# Substitutions in a nanobody designed against a YgiT-type zinc finger protein

The site on this bacterial YgiT-type zinc finger domain-containing protein posed a mixed chemical problem. Aromatic side chains on its strands and helices lay among charged residues and loop backbone, so a binder had to cover nonpolar surface while accommodating polar groups. All structures, and all gains, losses and neutral effects reported here, were computational estimates rather than measurements.

Target sequence: MMTQCYFCKGKVMRQKVKVDFRWGTKLKVIESVPAGVCQQCGEKYFDSAVYKAMEKLASSRAKPAARLTVDVMKFKMGGAQ

Starting nanobody: QVQLVESGGGLVQAGGSLRLSCAASGSIFSISEAGWYRQAPGKERELVAAINSYGSTEYADSVKGRFTISRDNAKNTVYLQMNSLKPEDTAVYYCNFHVAASVGDFVRLGEYWGKGTPVTVSS

Co-folded model of the target and the binder:
Amino acid sequence: MMTQCYFCKGKVMRQKVKVDFRWGTKLKVIESVPAGVCQQCGEKYFDSAVYKAMEKLASSRAKPAARLTVDVMKFKMGGAQ
Amino acid sequence: QVQLVESGGGLVQAGGSLRLSCAASGSIFSISEAGWYRQAPGKERELVAAINSYGSTEYADSVKGRFTISRDNAKNTVYLQMNSLKPEDTAVYYCNFHVAASVGDFVRLGEYWGKGTPVTVSS
């Protein structure tokens, strides 16, 4: 189990995280995913079996726990506000 | 670290064909999704085609029937076969990969973009 961050050397702790998982042109939000999370830089690490489970869940026809509405915004540099 | 390299662009006459390639290098556990986007001058970048790790594909309406996306997982490479090209297809084409990159015995998720390959379709 990883205890030190691969990039910044900070402490890594096991946490449940929410993952924004890209699947086709869709965004799937997968909650309660076990991960190692660096307490210094926030980098997240997953077991390969956990990653494969995310892929399988994203491809499944299982009823989602919830549906989210997500605004798609176009960036503009501020004008006359 | 993962790097993407596109190739296969260039100048072609209308009605012609091109095949774009995008190869990923680095410590890769899996590519969950790959796609091609394009950006014409003065326009927003738009999705052209996408393919997931299970082989399911999606296409922009403007390219359906003319373009085919495919992947070779052994080579970490994704292709875009572009047939019956039109001047409206003129753009810089970018590949995009969503990758589970290997880090020791673990993976981290990342999104990577190529630098772009120009395609010009002359009338």

Residues were numbered sequentially along each chain, not by an antibody scheme. Each mutant was built on and compared with the baseline, the best design up to that point.

## S30T and Y54P

Binder Ser30, in CDR1, contacted target Tyr51 and hydrogen-bonded to Glu55, while Tyr54, in CDR2, lay against target Ser59. Together, S30T and Y54P were predicted to be unfavorable for binding. Thr30 kept the Tyr51 contact but not the hydrogen bond, and Pro54 met target Trp23. The lost bond or proline's backbone constraint could have been responsible.

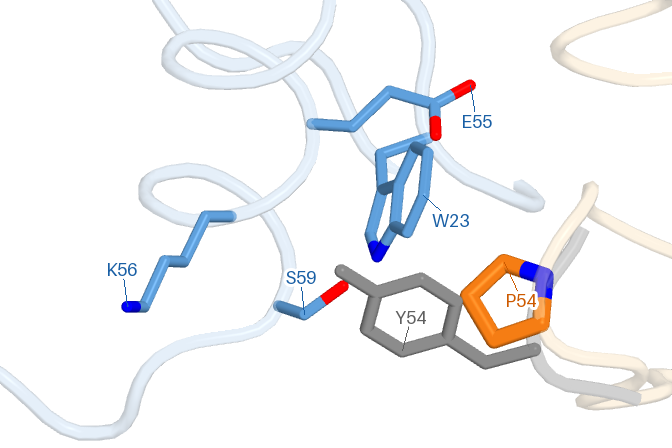
Y54P near target Trp23, Glu55, Lys56 and Ser59, with the old side chain gray, the new one orange and target residues blue. The close-ups each come from a single predicted structure, whose polar contacts are dashed; only those that persist from model to model count as bonds in the text.

## F29S and E58D

The binder was changed by F29S and E58D. Phe29, in CDR1, had rested on the target's helical Ser48, Tyr51 and Lys52; Glu58, in CDR2, had hydrogen-bonded to the side chain and backbone of target Thr25. A large predicted impairment followed, and no reliable pose emerged. Serine removed an aromatic surface and aspartate shortened the acid's reach, so either might have contributed.

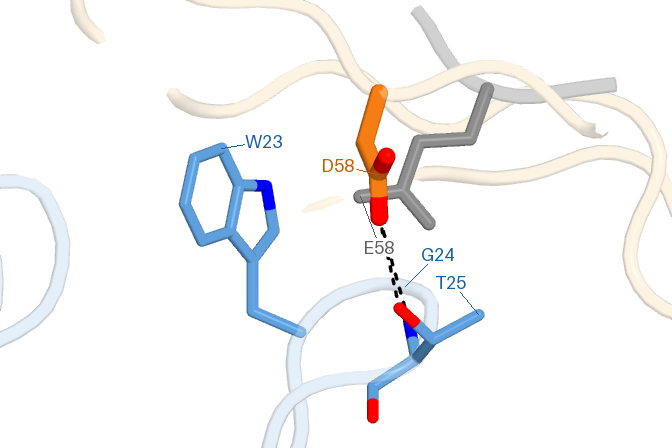
E58D beside target Trp23, Gly24 and Thr25.

## F29L and S32A

F29L replaced the same ring, and S32A altered a CDR1 serine that only grazed target Phe21, Tyr51 and Glu55. In the model, the pair severely impaired binding. The complex could not be placed with confidence. Phe29's more extensive packing made its loss the likelier cause, although the substitutions were not separated.

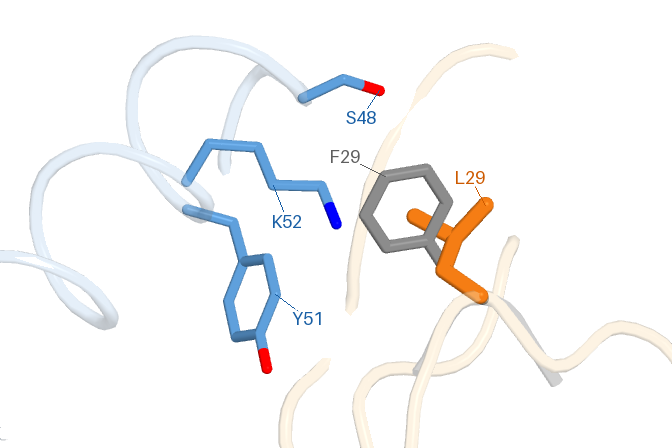
F29L beside target Ser48, Tyr51 and Lys52.

## R108E

Binder Arg108, in CDR3, lay against target Phe7 and formed a salt bridge with Glu43. Introducing R108E left predicted affinity about the same, and the baseline was retained. Glu108 still touched both residues, despite bringing like charges together. Packing may have mattered more than charge here.

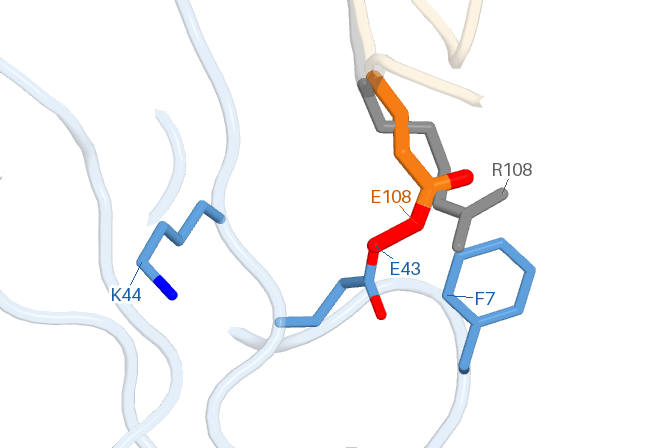
R108E beside target Phe7, Glu43 and Lys44.

## H98E and V103W

In CDR3, His98 brushed target Arg22 and Val103 contacted target Tyr6. H98E with V103W was computed to be strongly unfavorable for binding. No dependable pose was obtained, leaving the cause unresolved. Tryptophan may have been too bulky, or the new acid poorly accommodated.

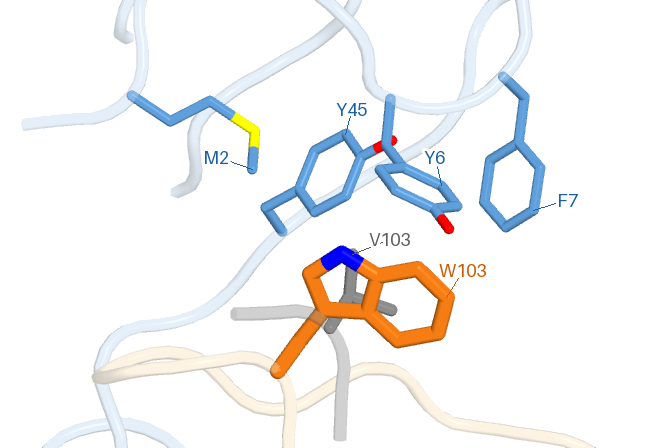
V103W near target Met2, Tyr6, Phe7 and Tyr45.

## E33L

The binder was changed by E33L, at a CDR1 glutamate that hydrogen-bonded to the backbone of target Gly24. Predicted binding was enhanced, and this mutant became the baseline. Leu33 packed against target Arg22, Trp23 and Gly24. Removing a charge from beside the tryptophan probably outweighed the lost hydrogen bond.

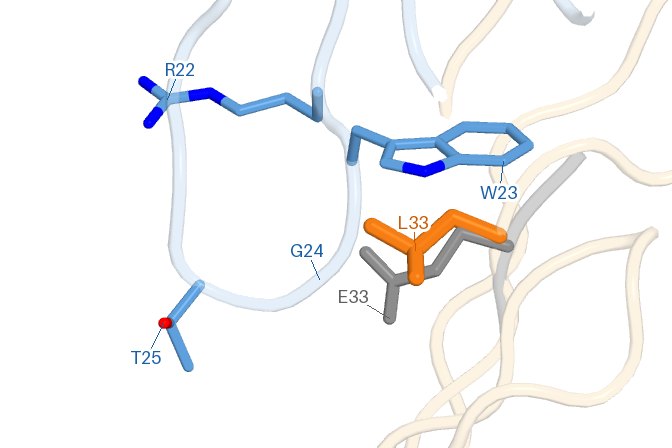
E33L beside target Arg22, Trp23, Gly24 and Thr25.

## F29T

Binder Phe29 still rested on target Ser48, Tyr51 and Lys52. Introduced alone, F29T greatly impaired modelled binding. The mutant had no trustworthy pose. This isolated position 29 and suggested that a small polar side chain could not replace the ring against the helix.

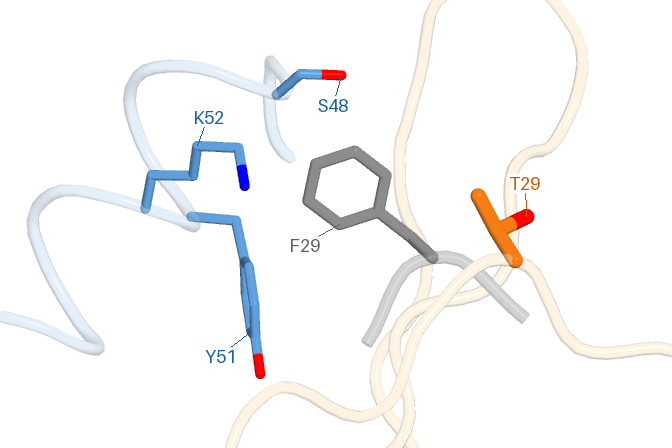
F29T beside target Ser48, Tyr51 and Lys52.

## Y54A and G104L

Binder Tyr54 now contacted target Trp23, Glu55 and Ser59 and hydrogen-bonded to the Lys56 backbone; Gly104, in CDR3, scarcely reached target Tyr6. Introducing Y54A and G104L raised predicted affinity, and both were carried forward. Ala54 touched only Trp23, while Leu104 packed against Tyr6. Added nonpolar contact in CDR3 or reduced bulk in CDR2 could have explained the gain.

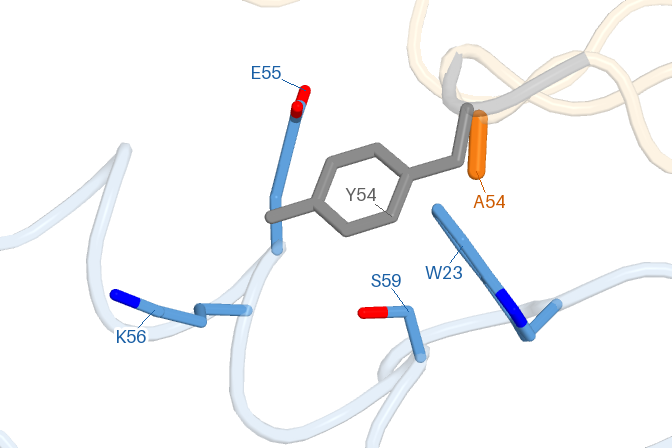
Y54A near target Trp23, Glu55, Lys56 and Ser59.

## F29L and N52F

F29L again replaced the ring on the target helix, while N52F replaced a CDR2 asparagine lying against target Trp23. The combination was predicted to be highly unfavorable for binding. Leu29 held no stable contact, and binder Ser30 lost target Tyr51 and Glu55. Phe52 reached Trp23 and Ser59, and framework Tyr37 and Leu47 engaged target Gly24 and Trp23, respectively. The interface appeared to have shifted without adequate compensation.

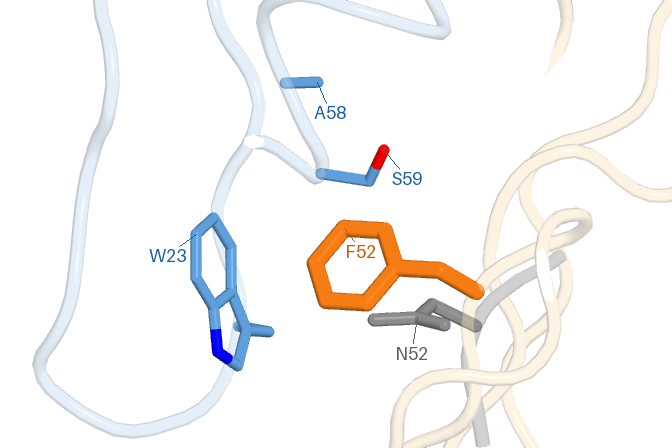
N52F near target Trp23, Ala58 and Ser59.

## F106G

The binder was changed by F106G, at a CDR3 residue that covered target Met1, Met2 and Phe46. The computed result was a large impairment of binding. Gly106 made only glancing contact with Phe46, and binder Arg108 lost its packing against target Glu43. Removing the ring probably uncovered a hydrophobic patch and loosened the loop.

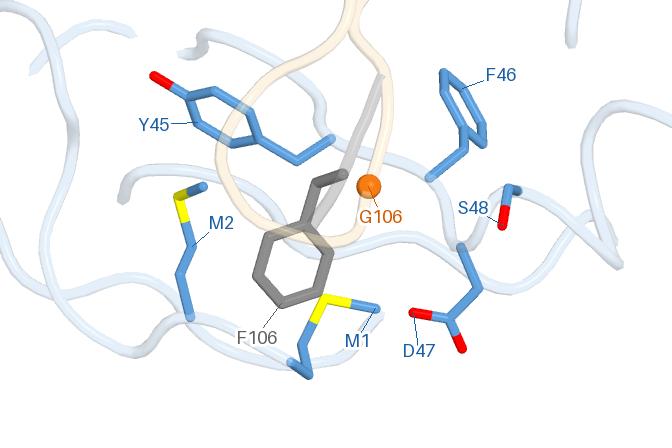
F106G near target Met1, Met2, Tyr45, Phe46, Asp47 and Ser48.

## S32N

Binder Ser32 lay against target Phe21 in this baseline. When introduced, S32N impaired predicted binding. Asn32 kept that contact and added a hydrogen bond to the backbone of target Arg22, so the contacts did not explain the decline. Burying the larger amide may have cost more than the bond returned.

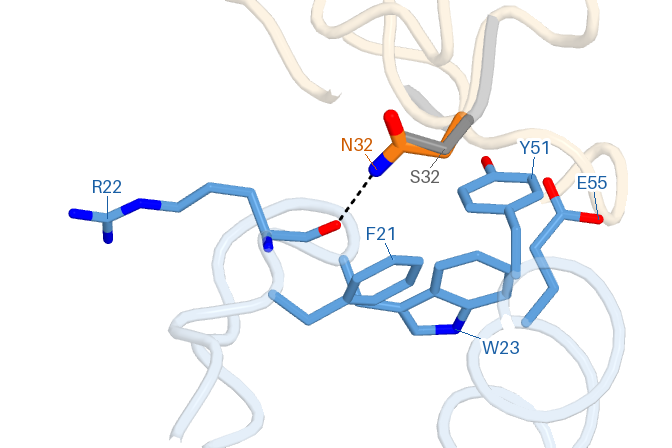
S32N near target Phe21, Arg22, Trp23, Tyr51 and Glu55.

## E58M and A100S

Binder Glu58 contacted target Gly24 and hydrogen-bonded to Thr25, while Ala100, in CDR3, sat against target Tyr51. Introducing E58M and A100S sharply lowered predicted affinity. No convincing pose remained. Methionine could not reproduce the carboxylate's hydrogen bonds, and serine made a nonpolar contact polar; either could have been costly.

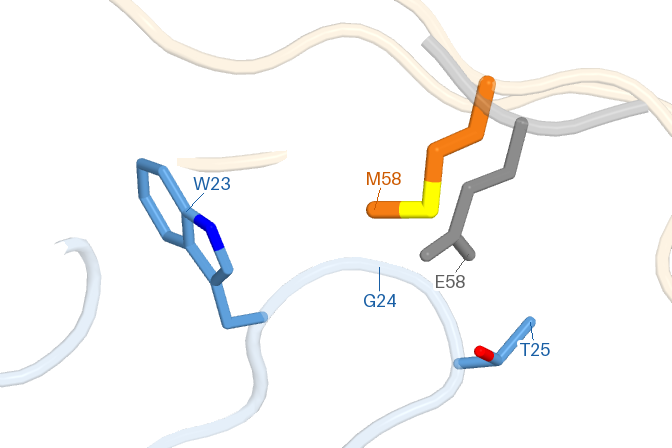
E58M beside target Trp23, Gly24 and Thr25.

## F29I

F29I exchanged the binder ring on target Ser48, Tyr51 and Lys52 for a branched aliphatic group. It was strongly unfavorable for modelled binding. Ile29 made no lasting contact. Binder Ser30 gained a hydrogen bond to Tyr51, but Phe106 traded target Phe46 for Tyr45, and Arg108 lost its Glu43 packing. Hydrophobicity alone seemed insufficient without phenylalanine's size and flat shape.

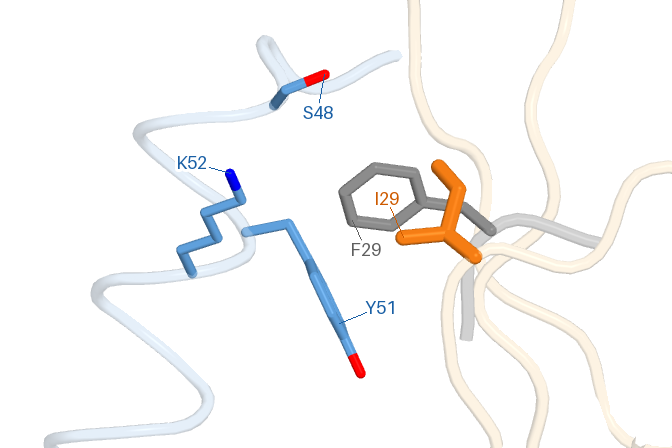
F29I beside target Ser48, Tyr51 and Lys52.

## L33Y and S53D

The binder was changed by L33Y and S53D. Leu33 had contacted target Arg22, Trp23 and Gly24, and Ser53, in CDR2, had hydrogen-bonded to target Glu55. A severe impairment of binding was predicted. Tyr33 lost Arg22, and Asp53 hydrogen-bonded to Trp23 but sat close to the similarly charged Glu55. Binder Ala54 left Trp23, and Glu58 lost its bond to the Thr25 backbone. Crowding, repulsion or both may have displaced CDR2.

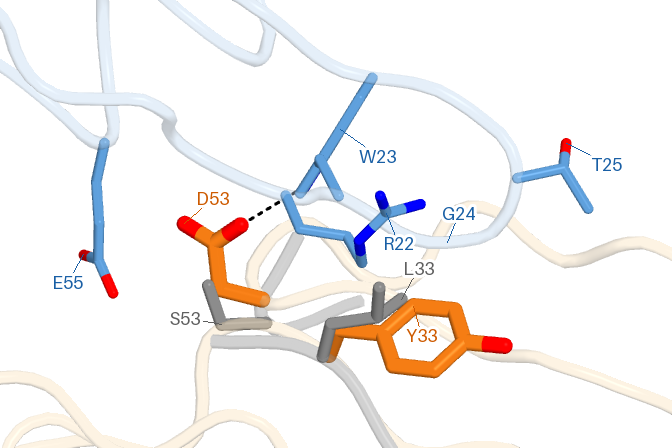
L33Y and S53D near target Arg22, Trp23, Gly24, Thr25 and Glu55.

## A54V

Binder Ala54 touched target Trp23. In the model, A54V impaired binding. Val54 kept Trp23 and also reached target Ser59, so lost contact did not explain the result. A side chain branched near the backbone may have fitted the CDR2 turn less well.

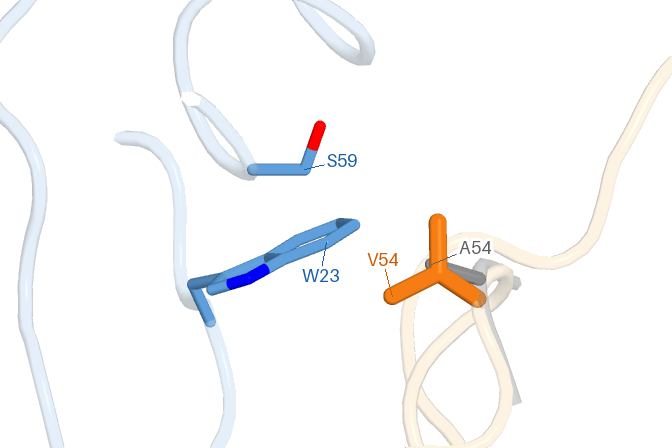
A54V beside target Trp23 and Ser59.

## L33S and A101V

Binder Leu33 lay against target Arg22, Trp23 and Gly24, whereas Ala101, in CDR3, had no persistent contact. Introducing L33S and A101V raised predicted affinity, making this mutant the baseline. Ser33 kept Trp23 and hydrogen-bonded to the Arg22 backbone; Val101 remained off the interface.

Binder Leu47 and Ala50 gained contact with target Gly24 and Trp23, respectively, although Ser30 and Ser32 lost packing and Ser53 touched Glu55 without its hydrogen bond. The smaller serine may have let the target's Trp23 region settle closer, but an indirect effect of Val101 was not excluded.

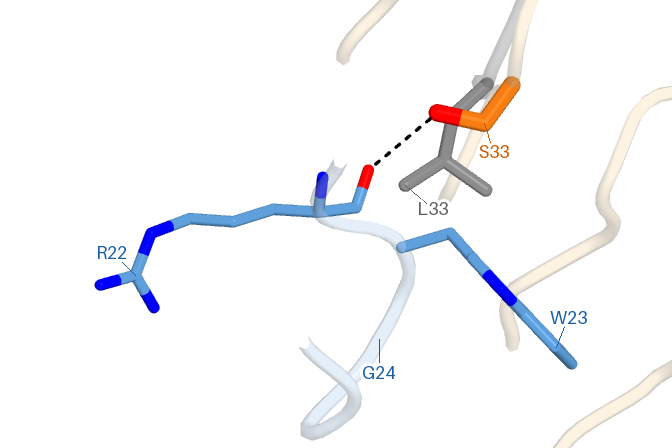
L33S beside target Arg22, Trp23 and Gly24.

## S32N and F106G

Binder Ser32 now only skimmed target Phe21, Tyr51 and Glu55, and Phe106 covered target Met1 and Met2. S32N with F106G was predicted to be unfavorable for binding. Asn32 contacted Phe21 and Tyr51 and hydrogen-bonded to the Arg22 backbone, while Ser33 lost its bond there, suggesting competition. Gly106 merely brushed target Phe46. Binder Leu104 reached Met2, which may have cushioned the ring's loss.

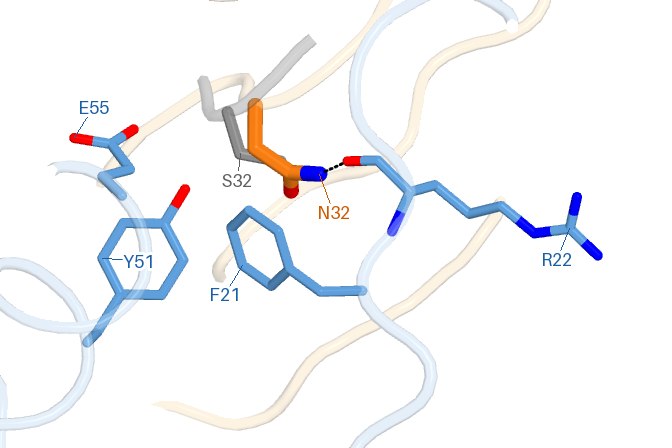
S32N near target Phe21, Arg22, Tyr51 and Glu55.

## The best design

The L33S and A101V mutant was the best overall. Relative to the start it carried E33S, Y54A, A101V and G104L, with much better predicted binding and a confidently modelled interface.

Final nanobody: QVQLVESGGGLVQAGGSLRLSCAASGSIFSISSAGWYRQAPGKERELVAAINSAGSTEYADSVKGRFTISRDNAKNTVYLQMNSLKPEDTAVYYCNFHVAVSVLDFVRLGEYWGKGTPVTVSS

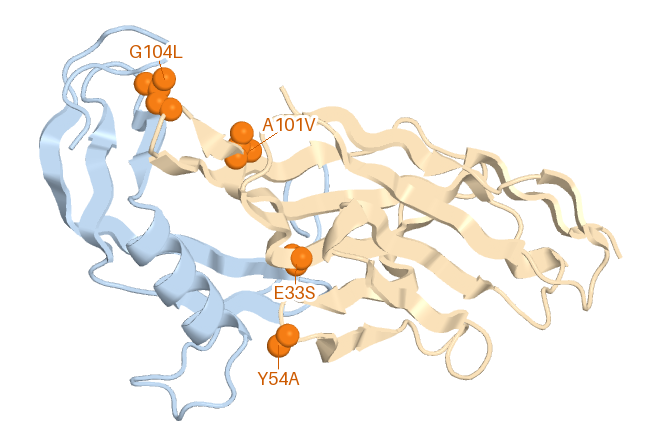
The whole final complex, with the target pale blue, the binder pale orange and side chains differing from the start as orange spheres.

## What the target required of a binder

The predictions favored phenylalanine at binder position 29, against target Ser48, Tyr51 and Lys52, and at position 106, over target Met1 and Met2. Nonpolar CDR3 residues completed this surface: Val103 and Leu104 on target Tyr6, and Ala100, Val107 and Leu109 on Tyr51, with Val107 also pairing its backbone with target Phe46. Charge at position 108 appeared to matter little.

Around target Trp23, the predictions favored compact, uncharged side chains: serine at binder position 32, serine or leucine at 33, and alanine at 54. Glu58 supplied hydrogen bonds to target Thr25 and, in the best design, a salt bridge to Lys26, although it was never tested alone.

The predictions argued against replacing Phe29 with smaller or aliphatic residues, removing the Phe106 ring, and introducing Asn32 or Val54. With less certainty, because these changes came in pairs, they also disfavored new aromatic bulk beside target Trp23 and an acid facing target Glu55.